The starting design is a 63-residue helical minibinder that rests two of its helices against a WbuC family cupin fold metalloprotein from Atopomonas hussainii.

Target sequence: MPVQLLEPALLAELQAQAASNPRGRQHHNLHAMDEPCHRLLVVLTSDTYIAPHAHFSASKAETLLALRGRVGLTLWSADGQVQQRVLLSPEGTLGVDVPPEQFHSLIALDAQCLIFECKAGPYVPLAEHEFAHWAPREGEAGVGEFLAAECAAFAEVLDA

Starting binder sequence: MSLFEQYVRVFKDTPEIKSLDDVRRFIRAYLREQGNYPADGDLSPEDLEFAREAYEAFLASLQ

Predicted complex (target, then binder):
């Protein structure tokens, strides 16, 4: 495996790619899909929607670090009740370690945010039951309303 | 390692891969997660051919 440096030029390229992406995000994998340890960067923008989900495999805890910008993390019960909202940022709560079966969602609270993510491989697509049934899937009606509600909720967190 | 090679290798760790349709669903899910497709779009004809080739290479690797 070659050494891979996370240099400013790479980060600038990922930000440019996210800005031009109609879905408002950009992933960059440091791993092959079949590796036992997945490490990746994700640029989020205000247009990014990641459907609330949980990983049900016992080995699929994931750690997320906010390397740039402010990220709103919401932890949900399986039936859609907010358990906790956490502001992640490089200068505050840096990250989160999300256990299996914990429903969670992320939104960008700045124009662009950068996250480092680590989780067990190999890559496995999310199953239907791993998506929150009470929230829209990406591309469905209701995404705009969901994002607006989450942004408004985090505005209250930031004012507190 | 190319994305093609990565798919062929990861299918060996994926017991749910039993048909070409399973490979198509896998590849679509991965591309959507990476942001490379419209959220409600299907695979392009080029990606369908890529999926077929990956499935055939996977089957050959089991020989």
């Amino acid at each position: 495996m070659p050494v891979q440096l996370l240099e400013p030029a790479l980060l600038a390229e990922l930000q440019a790619q996210a800005a031009s992406n109609p879905r408002g995000r950009q992933h960059h994998n440091l791993h092959a899909m079949d590796e036992p340890c997945h490490r990746l960067l994700v640029v989020l923008t205000s247009d990014t929607y990641i459907a609330p989900h949980a990983h049900f495999s016992a080995s699929k805890a994931e750690t997320l670090l906010a390397l740039r910008g402010r990220v709103g993390l919401t932890l949900w019960s399986a039936d859609g009740q907010v358990q906790q909202r956490v502001l992640l940022s490089p200068e505050g709560t840096l990250g989160v370690d999300v256990p299996p079966e914990q429903f969670h969602s992320l939104i960008a609270l700045d124009a662009q945010c950068l996250i480092f993510e680590c989780k067990a491989g190999p890559y496995v697509p999310l199953a239907e039951h791993e998506f929150a049934h009470w929230a829209p899937r990406e591309g469905e009606a209701g995404v705009g309303e969901f994002l607006a509600a989450e942004c408004a909720a985090f505005a209250e967190v930031l004012d507190a | 390692m190319s994305l093609f090679e990565q798919y062929v290798r990861v299918f060996k760790d994926t017991p749910e891969i039993k048909s070409l349709d399973d490979v198509r669903r896998f590849i679509r899910a991965y591309l959507r997660e990476q942001g490379n497709y419209p959220a409600d779009g299907d695979l392009s004809p080029e990606d369908l051919e890529f999926a077929r080739e990956a499935y055939e290479a996977f089957l050959a690797s089991l020989q």

The binder's first helix lies along a target loop, with Y7 and V10 against target M33, and R9 and D13 near target D34. On the second helix, F26, Y30 and E33 gather around target Y123. The end of that helix and the following loop form hydrogen bonds along the target from N21 to N29. Residues belong to the binder unless identified as the target's.

All structures and outcomes here come from a structural model, so they are plausible predictions that no experiment has checked.

## Proline in the second helix

What does R32P do to the starting design? It is predicted to impair binding severely. The backbone of R32 hydrogen-bonds to target R23 and R25, whereas the variant has no reliable placement on the target. Proline probably distorts the helix end that presents this backbone.

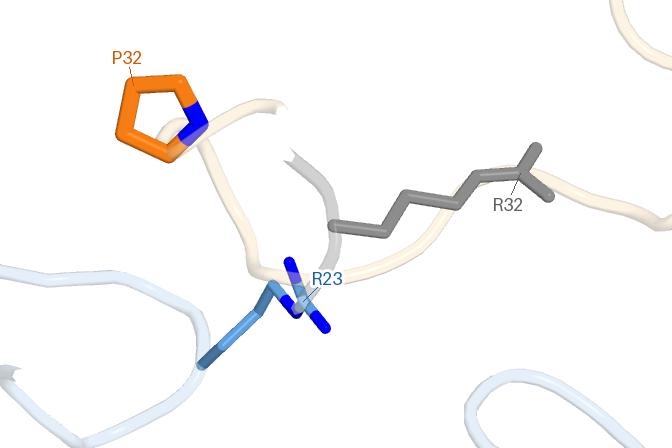
R32P, overlaid on the earlier pose near target R23, with the old side chain gray, the new one orange and the target blue. These views use one predicted model apiece and draw its polar contacts as dashes; the text counts only contacts that most of the models share.

## Trading acids

Does side-chain length matter in D13E/E33D? Predicted binding is essentially unchanged, so the starting design stays. E13 still puts a negative charge beside target D34. D33 keeps the hydrogen bonds to target H27 and Y123 and still lies against Y123, so either acid seems to fit.

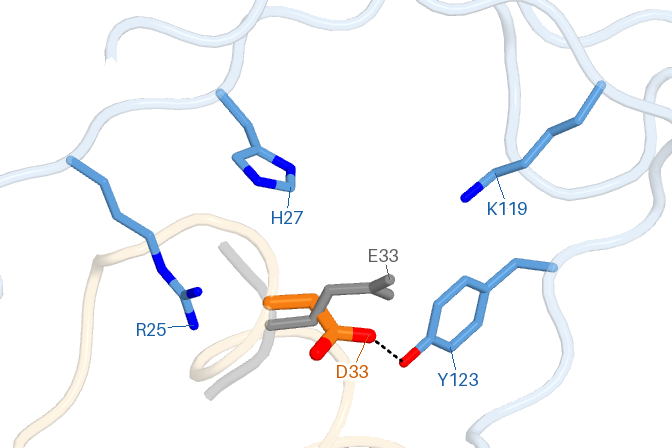
E33D with target R25, H27, K119 and Y123.

## A hydroxyl at position 7

What happens when Y7F removes a hydroxyl? The mutation is predicted to improve binding, and this becomes the running best. Both rings lie against target M33, and the less polar one plausibly suits methionine's greasy side chain better. The gain comes despite R32 losing its backbone hydrogen bond to target R25.

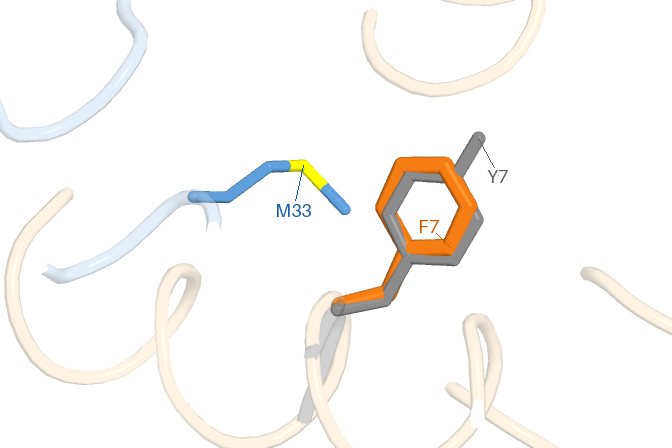
Y7F beside target M33.

## Around the end of the second helix

How does E33V/N36Y fare? The pair is predicted to impair binding greatly. V33 keeps the backbone hydrogen bond to target H27 but gives up glutamate's hydrogen bond and packing with target Y123. Position 36 merely trades a glancing contact with target R23 for one with target Q26. The loss at Y123 is the likelier cause, though the mutations come together.

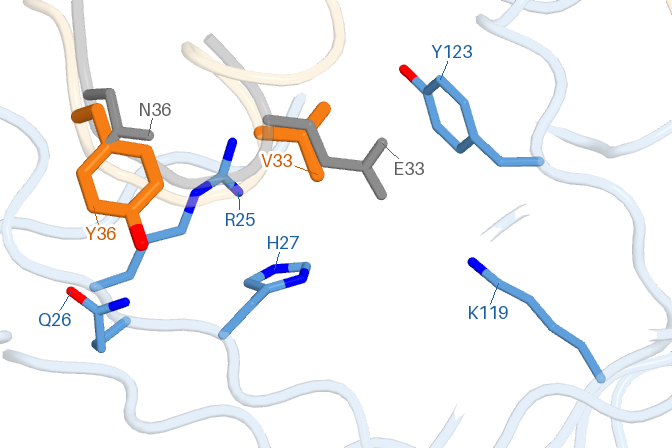
E33V/N36Y with target R25, Q26, H27, K119 and Y123.

## Late in the third helix

Does L59V register at the interface? It leaves predicted binding about the same and is not kept. Neither side chain has a lasting contact with the target. D13, which touches target P122 in the running best, loses that contact at no evident cost.

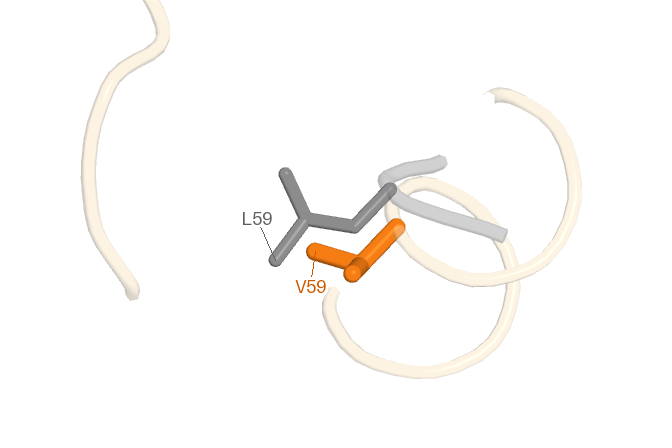
L59V, with no target residue near enough to draw.

## A longer acid at position 13

What does D13E do alone? Again, predicted binding hardly moves. Glutamate loses aspartate's contact with target P122 and remains close to the like charge of target D34, so any repulsion presumably persists.

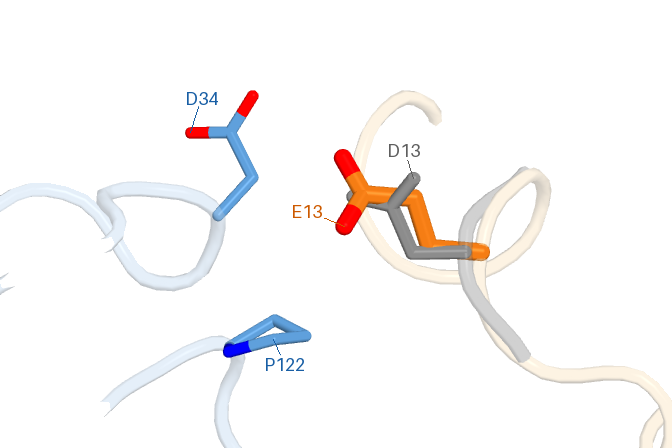
D13E with target D34 and P122.

## Branching in the third helix

What about A51V? This mutation is predicted to impair binding. Neither residue steadily touches the target, and the lost contact between D13 and target P122 explains little, since L59V loses it too. The bulkier, branched valine may disturb the binder's own fold.

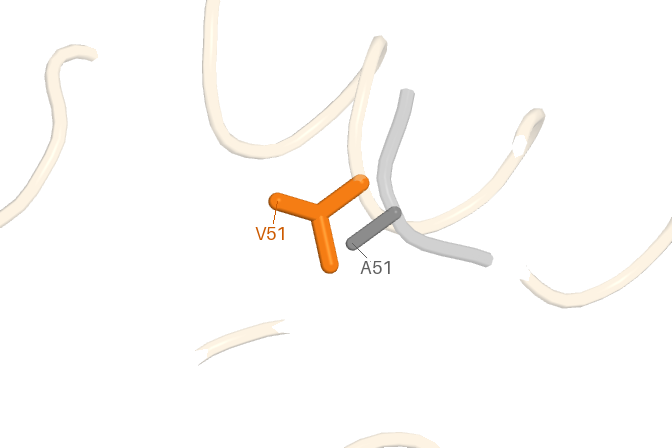
A51V, with no target residue within drawing range.

## One position on each interface helix

How does the binder respond to R9H/F26V? Binding is predicted to be badly impaired, and the model cannot settle on a pose. R9 supplies a salt bridge to target D34, while F26 covers target Y123 and P125. Histidine is mostly uncharged and valine is much smaller than phenylalanine, so either change could be responsible.

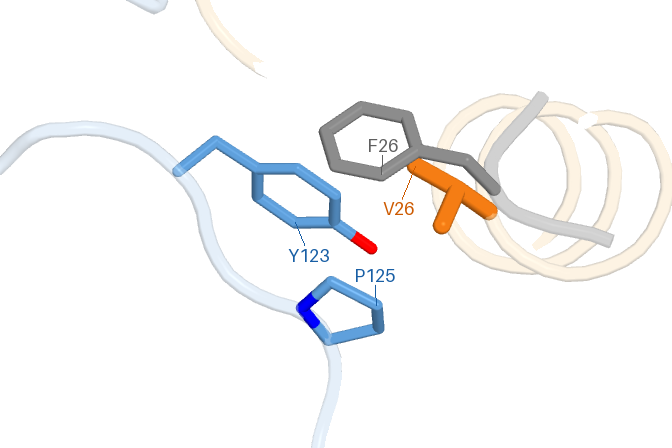
F26V with target Y123 and P125.

## An amide at position 7

Can F7N stand in for the ring? The prediction is a large impairment of binding. F7 rests against target M33, but with asparagine no dependable pose emerges. Together with Y7F, this suggests that the position needs a sizeable nonpolar surface.

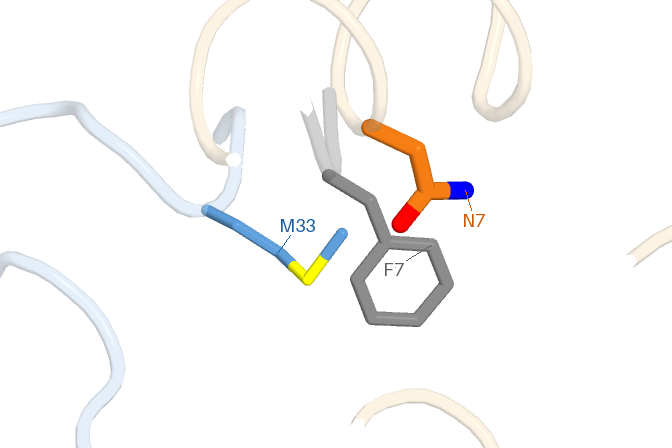
F7N beside target M33.

## Rearranging charges

What comes of R9K/Y37D? Together they are predicted to impair binding. K9 preserves the salt bridge to target D34, and D37 replaces a backbone hydrogen bond to target R23 with a salt bridge. Nearby, R32 and E33 gain bonds to target R25, and R32 to target E138, but R32 lets go of target R23 and Q34 of target N29. The new charge pair may come at the expense of the surrounding fit.

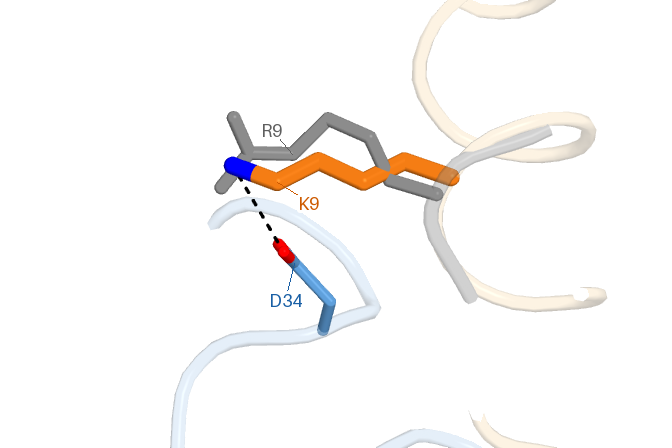
R9K beside target D34.

## Two charges become nonpolar

What follows from D13L/R32V? The pair is predicted to improve binding and joins Y7F in the running best. L13 nestles against target D34 and P122 without aspartate's like charge. V32 retains the backbone hydrogen bond to target R23, while removing a positive charge from that arginine's neighborhood. Both changes could relieve repulsion, and neither can be credited alone.

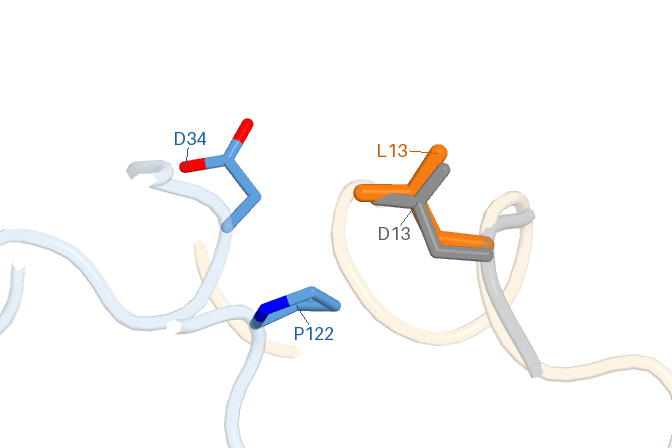
D13L with target D34 and P122.

## A hydroxyl and a charge reversal

Where does F26Y/E33R lead? It is predicted to impair binding sharply. Y26 keeps its contacts with target Y123 and P125 and adds a hydrogen bond to the Y123 backbone. R33, however, loses glutamate's hydrogen bond to Y123 and brings positive charge near target K119, while Q34 loses its bond to target N29. Repulsion may contribute, but the tyrosine could also be costly.

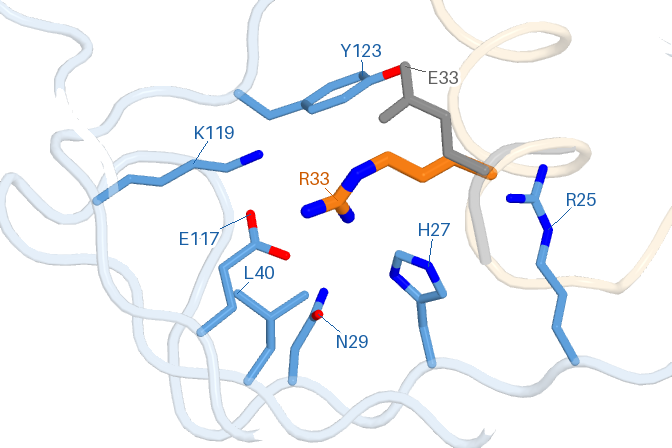
E33R among target R25, H27, N29, K119 and Y123.

## Reshaping nonpolar side chains

How much does L13A/F26I matter? A great deal: it is predicted to impair binding heavily. Alanine no longer reaches target D34 or P122, and isoleucine keeps target P125 but loses target Y123. Both mutations strip away packing, which likely accounts for the drop.

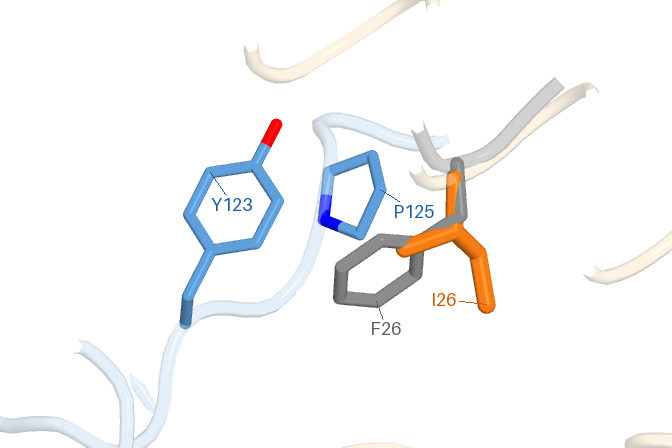
F26I with target Y123 and P125.

## Alanine at position 33

What does E33A reveal about the glutamate? Trimming it is predicted to impair binding. The backbone still bonds to target H27, but the side chain's hydrogen bond and packing with target Y123 disappear. A new backbone bond from A29 to Y123 evidently does not compensate. This lone mutation shows that the side chain itself contributes.

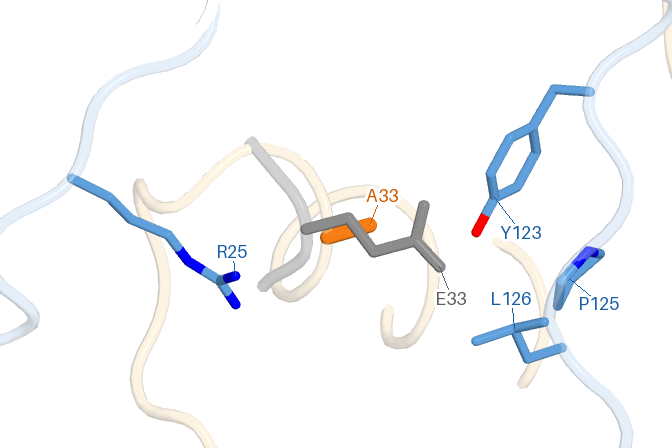
E33A with target R25, Y123, P125 and L126.

## Moving a glutamate

And if E33L/Y37E shifts the acid into the loop? This too is predicted to impair binding. L33 leans on target H27 and abandons target Y123, while E37 simply keeps the backbone bond to target R23. Positions 32 and 33 gain backbone bonds to target R25, but Q34 loses its bonds to target H27 and N29. Leucine seems a poor substitute for the acid, though E37 may share the blame.

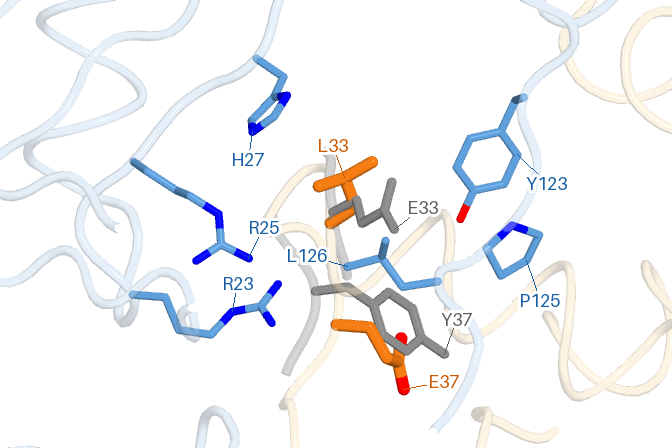
E33L/Y37E with target R23, R25, H27 and Y123.

## A ring at position 10

What does V10H bring? A steep impairment of binding is predicted. Valine sits against target M33 and D34. Histidine keeps M33, reaches target P122 and Y123, and hydrogen-bonds to the Y123 backbone, but R9 loses its packing with D34 and L13 with P122. The larger, polar ring probably crowds its neighbors out of place.

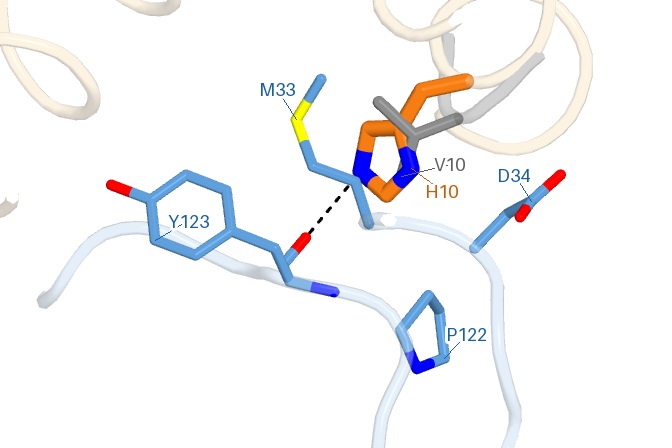
V10H with target M33, D34, P122 and Y123.

## Small additions to the second helix

What is the effect of F26Y/V32I? These modest changes are predicted to impair binding substantially. I32 keeps the backbone bond to target R23, and Y26 again adds a bond to the target Y123 backbone while retaining the ring's contacts. The contacts do not explain the loss. Both F26Y variants fare badly, which casts suspicion on burying a hydroxyl here without isolating it.

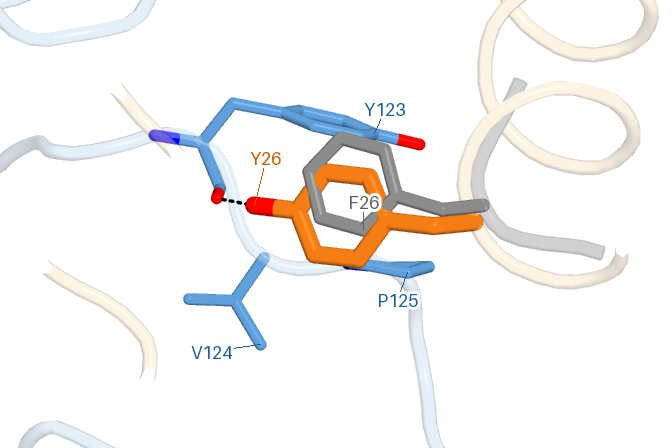
F26Y with target Y123, V124 and P125.

## One ring in, one ring out

How does Q6F/Y30T turn out? It is predicted to impair binding drastically, leaving no trustworthy pose. Q6 touches target A32 and hydrogen-bonds to the target M33 backbone, which a phenylalanine side chain cannot do. Y30 links target N29, M33 and Y123, a span likely beyond threonine. Either loss could matter.

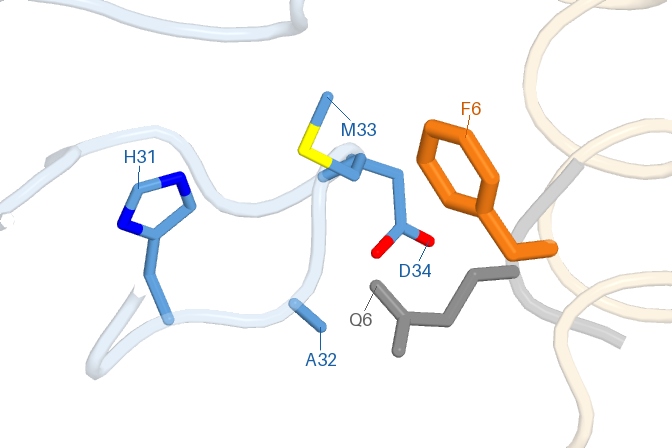
Q6F with target H31, A32, M33 and D34.

## Serine and arginine

What results from L13S/V32R? The combination is predicted to impair binding. Serine only grazes target P122, where leucine fits against both it and target D34. R32 keeps the backbone bond to target R23 and regains one to target R25. Lost packing at 13 and restored positive charge at 32 are both plausible causes.

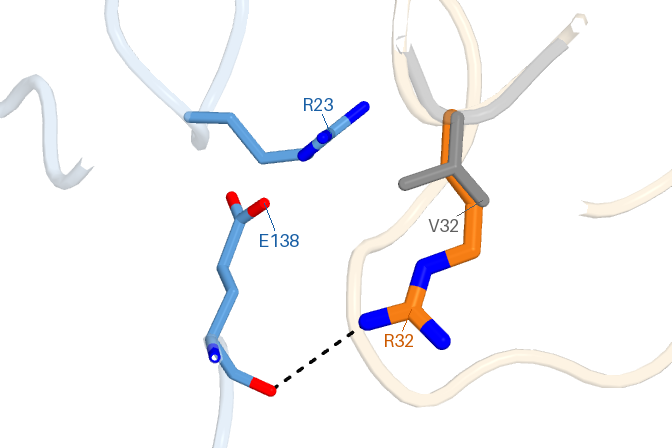
V32R with target R23 and E138.

## The resulting design

The best design overall carries Y7F/D13L/R32V. It is predicted to bind far better than the starting design, and its interface is modelled with confidence.

Final binder sequence: MSLFEQFVRVFKLTPEIKSLDDVRRFIRAYLVEQGNYPADGDLSPEDLEFAREAYEAFLASLQ

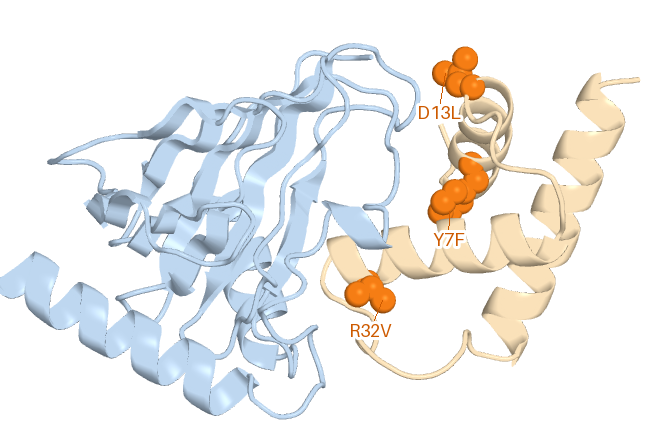
The final complex, with the target pale blue, the binder pale orange and the side chains that differ from the start as orange spheres.

## What does this target want?

Around target M33, D34 and P122, the predictions favor nonpolar packing: phenylalanine at 7, compact valine at 10 and leucine at 13, the last gained together with valine at 32. At the edge of this patch, the best design keeps Q6 for its hydrogen bond and R9 for its salt bridge.

Around target Y123 and P125, they favor keeping phenylalanine at 26, tyrosine at 30 and an acid at 33, although 26 and 30 only ever change alongside other mutations. Positions 32 to 37 hold target N21, R23, H27 and N29, largely through backbone hydrogen bonds, so their shape appears to matter.

The predictions argue against proline at 32, a small polar residue at 7, histidine at 10, a nonpolar or positive side chain at 33, and valine at 51, away from the interface. They also caution against chasing new hydrogen bonds or salt bridges, since several variants gain one and are still predicted to bind less well.